Q: The target is the bacterial transposase for insertion sequence element IS904.

Target sequence: MHRRPSKQQVEREILSEKIKAVFHEHKGRYGAVRITKVLHNTGIMTNTKRVGKLMHLMGLYAKGSRYKYKHYNRKGASLSRPNLINQIFKATAPNKVWLGDMTYIPTKEGTLYLAVNIDVFSRKIVGWSMSSRMQDKLVRDCFLQACGKEHPQPGLIVHTDQGSQYTSSRYQSTLRQVGAQSSMSRKGNPYDNAMMESFYKTLKRELINDAHFETRAEATQEIFKYIETYYNTKRMHSGLDYKSPKDFEKYNS

Starting minibinder: DPNRKTTIYLMKFGDTYYISPITNYIDKKDGKPEFDQGLALKTKDKALFEAKAEEFRKYHPVVE

Here is the predicted structure of the unmutated complex.
Amino acid sequence: MHRRPSKQQVEREILSEKIKAVFHEHKGRYGAVRITKVLHNTGIMTNTKRVGKLMHLMGLYAKGSRYKYKHYNRKGASLSRPNLINQIFKATAPNKVWLGDMTYIPTKEGTLYLAVNIDVFSRKIVGWSMSSRMQDKLVRDCFLQACGKEHPQPGLIVHTDQGSQYTSSRYQSTLRQVGAQSSMSRKGNPYDNAMMESFYKTLKRELINDAHFETRAEATQEIFKYIETYYNTKRMHSGLDYKSPKDFEKYNS
Amino acid sequence: DPNRKTTIYLMKFGDTYYISPITNYIDKKDGKPEFDQGLALKTKDKALFEAKAEEFRKYHPVVE
Repeated sequence: MHRRPSKQQVEREILSEKIKAVFHEHKGRYGAVRITKVLHNTGIMTNTKRVGKLMHLMGLYAKGSRYKYKHYNRKGASLSRPNLINQIFKATAPNKVWLGDMTYIPTKEGTLYLAVNIDVFSRKIVGWSMSSRMQDKLVRDCFLQACGKEHPQPGLIVHTDQGSQYTSSRYQSTLRQVGAQSSMSRKGNPYDNAMMESFYKTLKRELINDAHFETRAEATQEIFKYIETYYNTKRMHSGLDYKSPKDFEKYNS
Repeated sequence: DPNRKTTIYLMKFGDTYYISPITNYIDKKDGKPEFDQGLALKTKDKALFEAKAEEFRKYHPVVE
């Protein structure tokens, strides 16, 4: 008759398998804090320290723990719009305030530019557009896509930096056509930086930095999938009490 | 236009269907290559998705 494992050993093995399952379900994007939140939501009693220890013992490390965040450079703008930031902090419903920002995605074929609109209430990506060029068309197409999906009321505030794409007459005219108001960050405003950079930091850490895209089409498909099937619907955010944007919007609006 | 090529990507993620046109073309203004990605449809209605996909197949290559 051979020795049976202890109750504690069995419980540890069960917990370790559950941690591994959550880690792979999220494609290695979650660290100990988020994995612990997932386990708590399923009724499993544990803590971040124990989860972190077991992850280390299993060799499980969240993506981007070894990558340096690349600083996103922004160019100053010669024109400004009213800063409505104090009104933005009071958004209590979806589609009252959107943020707009742009980033670069490398591919072997060349650079892909991504623009997004983010809903301030839920952190949901409401619109996105991708192109080989960083022109005002990119941010206009992003905004029009968001409008087509979300159907915002007149009075929507769209907050951006002072980049030339956002100060262009075409972009500004497009906002006016749907009754939206433009708001632009002041130089050095830490609230604007934090709110606008969160998505791109996460996207680069969780998808872009480990990818070796051959073509722009490949990159577009992976970014599209990440936004629509993971970021908006599954990915927990500390600023949303560890809910996904979709879950936060559903339960708080 | 021989300098404009649109391919239609048909996708299903969970219970939601997507139609995404991807266009490669040459910008007439400066002669440089361009790449644009769009979203023509996002729906949970399978019948609407299939009808719209058939409409695109008449004029464009379709993937997936």

A: All structures and binding effects described here are computed predictions, not laboratory measurements.

Q: True or false: relative to the starting binder, S20L would favor binding.

A: True, predicted binding improves greatly, and this design becomes the reference. The start has no reliable placement on the target, whereas L20, on binder strand 2, rests against the target's helical F224. Leucine probably covers this aromatic ring better than small, polar serine.

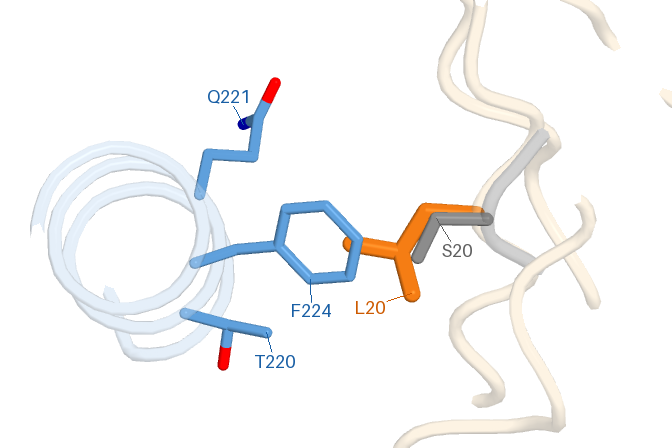
S20L beside target T220, Q221 and F224, with the old side chain gray, the new one orange and target residues blue. The close-ups each come from a single predicted structure, whose polar contacts are dashed; only those that persist from model to model count as bonds in the text.

Q: Is the F35Q/D36V design predicted to bind more strongly?

A: No, it appears to bind more weakly. On binder strand 3, Q35 keeps the backbone hydrogen bonds to target S131 and S132 but loses most of phenylalanine's packing, including against L112, A217 and T220. V36 gives up a hydrogen bond to target S131. Either loss could matter.

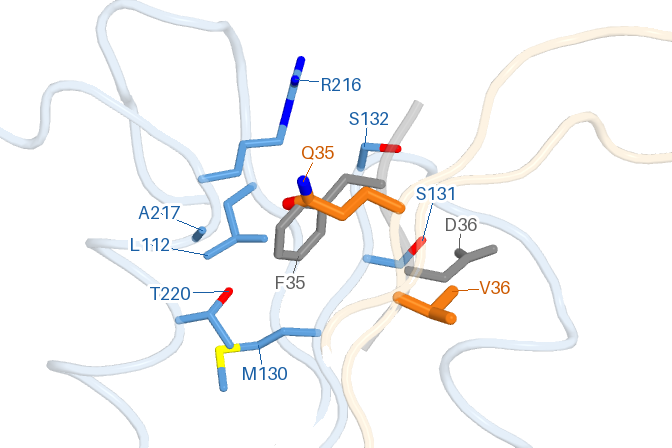
F35Q/D36V with target L112, M130, S131, S132, R216, A217 and T220.

Q: What consequence does A40R have?

A: Predicted binding becomes much weaker. Alanine on binder strand 4 touches target F224, while arginine finds no lasting partner, and binder L20 also loses F224. A long, charged side chain seems to disrupt this hydrophobic patch.

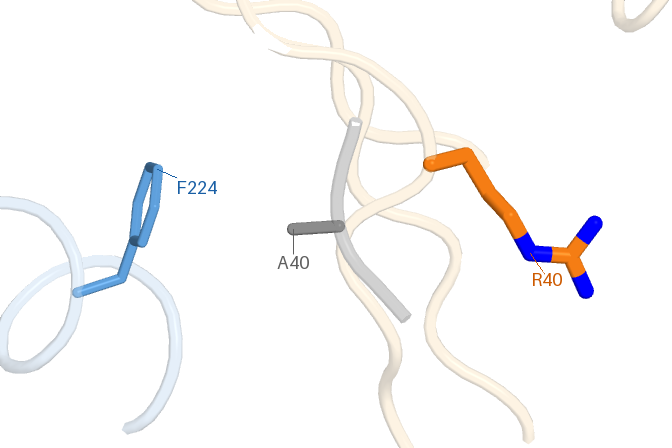
A40R with target F224.

Q: Characterise the effect of Y18F/F35L.

A: Neutral: modelled binding is about the same, so the reference stays. On binder strand 2, F18 still lies against target F224 and E228, without tyrosine's hydrogen bond to E228. L35 keeps the backbone bonds but covers less surface. New contacts elsewhere, such as binder L20 with target W128, may compensate.

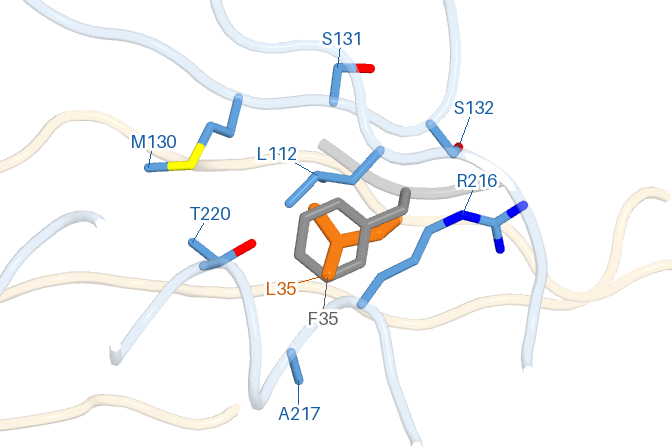
F35L with target L112, M130, S131, S132, R216, A217 and T220.

Q: True or false: F35Y would outperform the reference.

A: False, the two are predicted to roughly tie. Tyrosine retains most of the ring's packing and adds hydrogen bonds to target T220 and the backbone of R216 and A217. These may only repay the cost of taking its hydroxyl out of water.

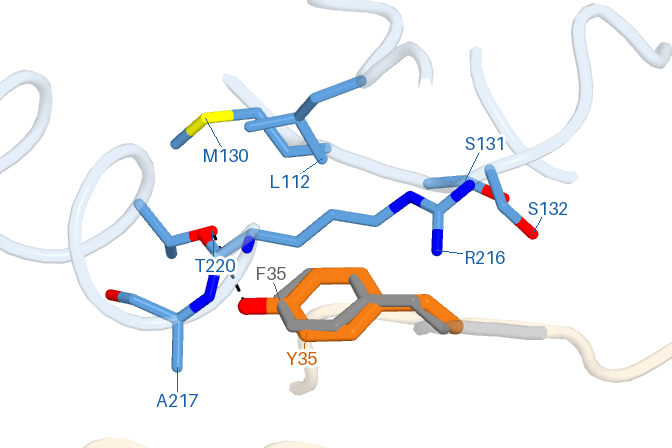
F35Y with target L112, M130, S131, S132, R216, A217 and T220.

Q: In deciding what to keep, should we expect E34R to bind worse?

A: No, about the same is expected, and the reference stays. Glutamate on binder strand 3 forms a hydrogen bond with target S132 and a salt bridge with R133. Arginine loses both and lies against R133 despite their like charges, suggesting that those bonds contribute little.

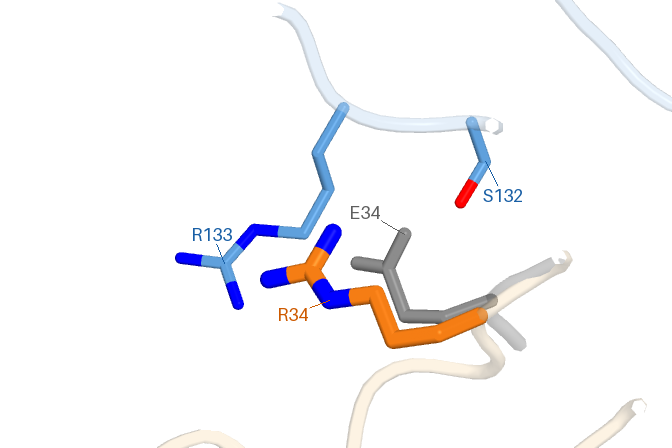
E34R with target S132 and R133.

Q: True or false: Y9F/Q37G would favor binding.

A: True, predicted binding improves, and both edits join the reference. F9, on binder strand 1, touches target Q221 as tyrosine does. G37, on strand 3, sheds glutamine's side-chain contacts but keeps the backbone bond to target M130. Binder L20 and L39 now reach target W128, perhaps because glycine makes room, though neither edit can be credited alone.

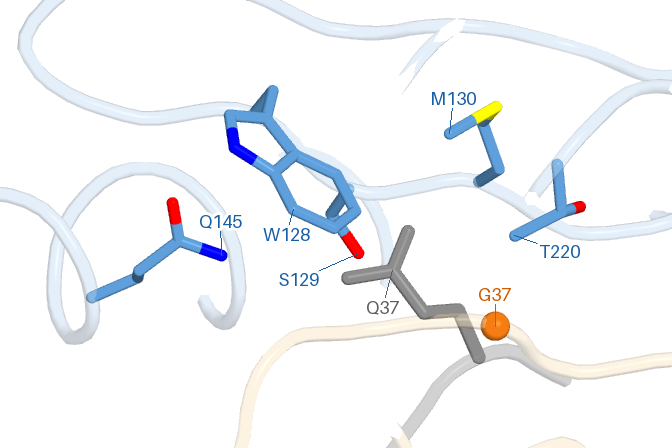
Q37G with target W128, S129, M130, Q145 and T220.

Q: Is L20E/D30Y predicted to bind more strongly?

A: No, it appears far weaker, with no dependable bound arrangement. In the reference, binder L20 nestles against target W128, Q221 and F224, and D30, in a binder loop, pairs with target R133. A charge in the aromatic patch is a plausible cause, but removing the salt bridge may contribute.

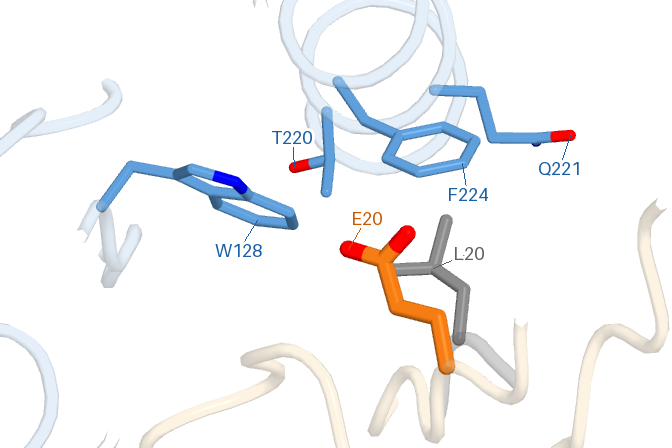
L20E laid onto the reference pose, with target W128, T220, Q221 and F224.

Q: What does Y18R/E34Y do to binding?

A: Predicted binding becomes much weaker, and the binder's placement is uncertain. The edits replace a ring lying against target F224 and E228, and a glutamate bonded to target S132 and R133. Since position 34 tolerates arginine, Y18R is the likelier cause, though it is not isolated.

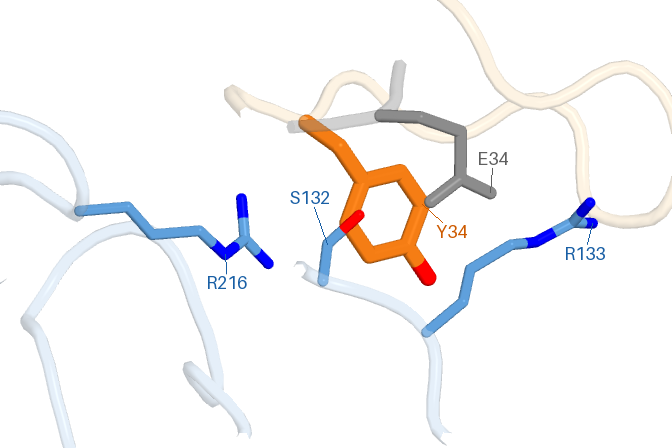
E34Y laid onto the reference pose, with target S132, R133 and R216.

Q: How would you characterise G37L?

A: Strongly unfavorable in the prediction. Leucine gains packing against target W128, S129, M130 and T220, but the backbone bond to M130 disappears, as does binder D36's bond to target S131. Both glycine and glutamine preserve that backbone bond, so leucine's branched bulk may push the strands apart.

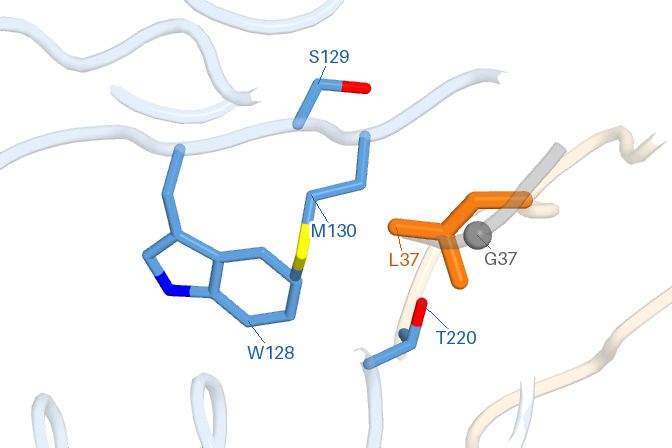
G37L with target W128, S129, M130 and T220.

Q: True or false: F35I would outperform the reference.

A: False, it is predicted to underperform. Isoleucine keeps the backbone bonds but misses target L112 and T220, and binder D30 and E34 lose their salt bridges to target R133. Leucine also misses L112 and T220 yet is tolerated alongside Y18F, so isoleucine's branching next to the backbone may be the difficulty.

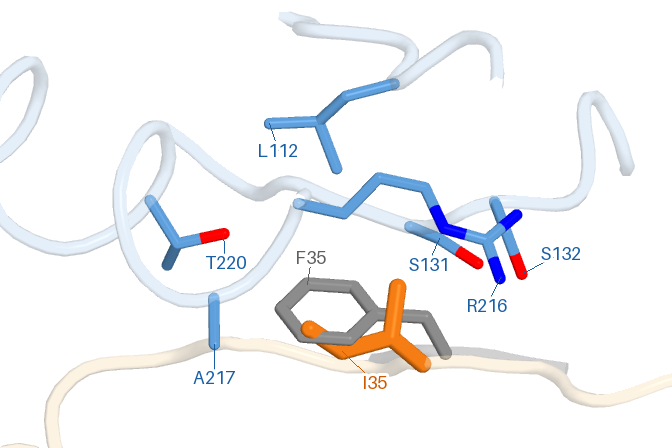
F35I with target L112, S131, S132, R216, A217 and T220.

Q: Should E34Q bind worse than the reference?

A: No, computed binding is about the same, and E34 stays. Glutamine hydrogen-bonds to target S132 and R133 without forming a salt bridge, again suggesting that the negative charge is dispensable.

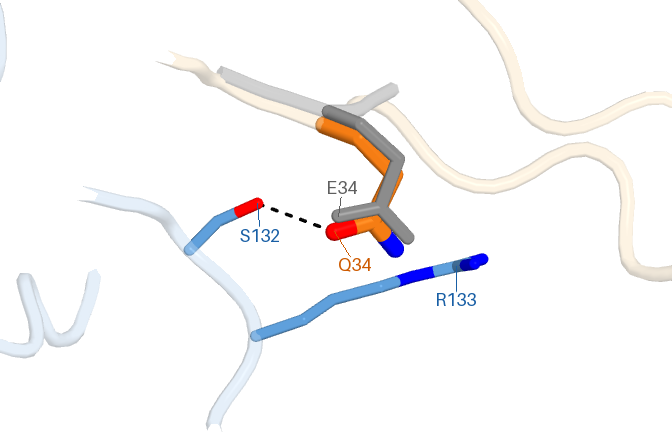
E34Q with target S132 and R133.

Q: True or false: D36V/L39W would favor binding.

A: False, predicted binding suffers greatly. V36 loses the hydrogen bond to target S131, and binder E34 loses its bond to target S132. In a binder loop, W39 keeps leucine's contacts with target W128 and Q145 and adds K149. Both designs containing D36V fare worse, which casts suspicion on valine without clearing the bulky tryptophan.

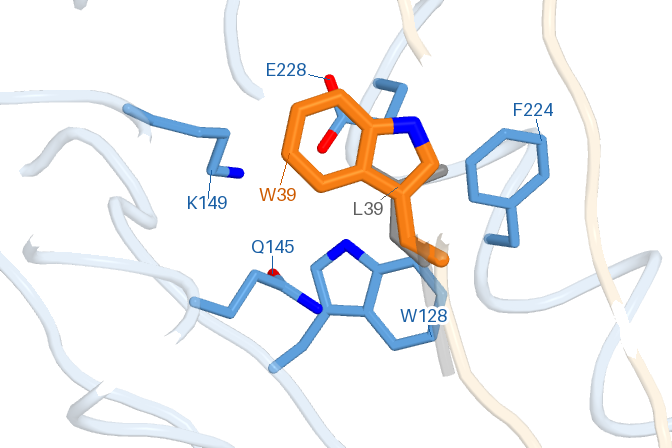
L39W with target W128, Q145, K149, F224 and E228.

Q: Is L20I predicted to bind more strongly?

A: No, it appears weaker. Isoleucine still meets target W128 and F224 but no longer reaches Q221. The two side chains are equal in size and similarly hydrophobic, so shape probably makes the difference.

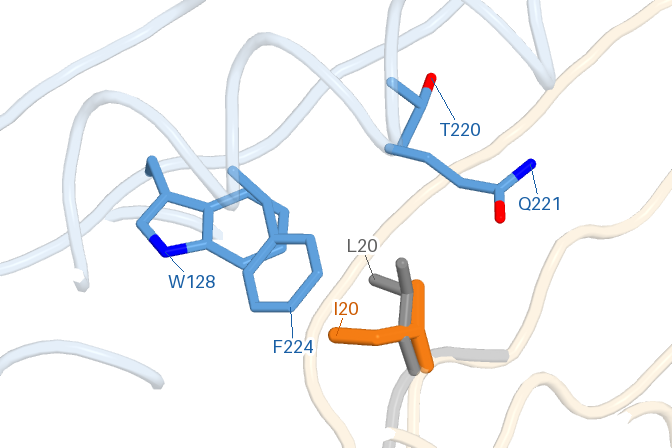
L20I with target W128, T220, Q221 and F224.

Q: What consequence does M11Y have?

A: Predicted binding becomes stronger, and this design becomes the reference. On binder strand 1, tyrosine preserves methionine's contact with target F224 and adds a hydrogen bond to Q221. A ring with a polar tip seems well matched to these neighboring aromatic and amide groups.

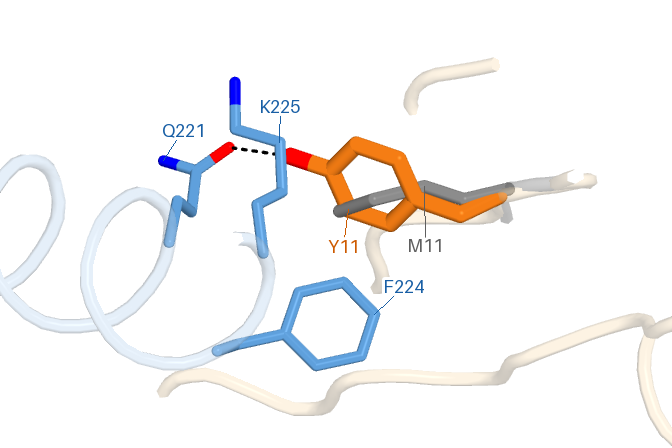
M11Y with target Q221, F224 and K225.

Q: Which design ranks best overall?

A: The one carrying Y9F/M11Y/S20L/Q37G, which has a confidently modelled interface and is predicted to bind far better than the start.

Final sequence: DPNRKTTIFLYKFGDTYYILPITNYIDKKDGKPEFDGGLALKTKDKALFEAKAEEFRKYHPVVE

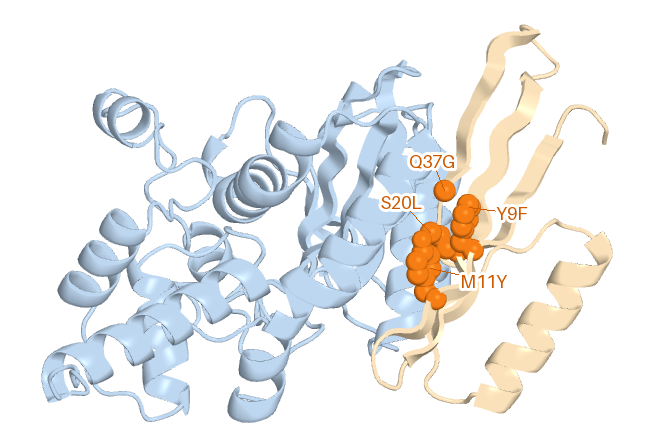
The final complex, with the target pale blue, the binder pale orange and side chains that differ from the start as orange spheres.

Q: What does this target want from a binder?

A: The predictions favor hydrophobic cover over target W128 and F224. Leucine suits binder position 20 best among the residues tried, supported by L39 and rings at 11, 13 and 18, with Y11 also bonding to target Q221.

They also favor a binder strand whose backbone pairs with target M130 through S132. Position 35 takes phenylalanine or tyrosine, and apparently leucine, against target R216 and A217. Aspartate at 36 bonds to target S131 and K137 in the final design, and glycine is preferred at 37, at least together with F9. Position 34 is permissive, accepting glutamate, glutamine or arginine beside target R133.

In the binder, the predictions disfavor serine at 20, isoleucine at 20 or 35, leucine at 37 and arginine at 40. Charges at 18 or 20, glutamine at 35, valine at 36 and tryptophan at 39 also look risky, although that evidence comes only from paired edits.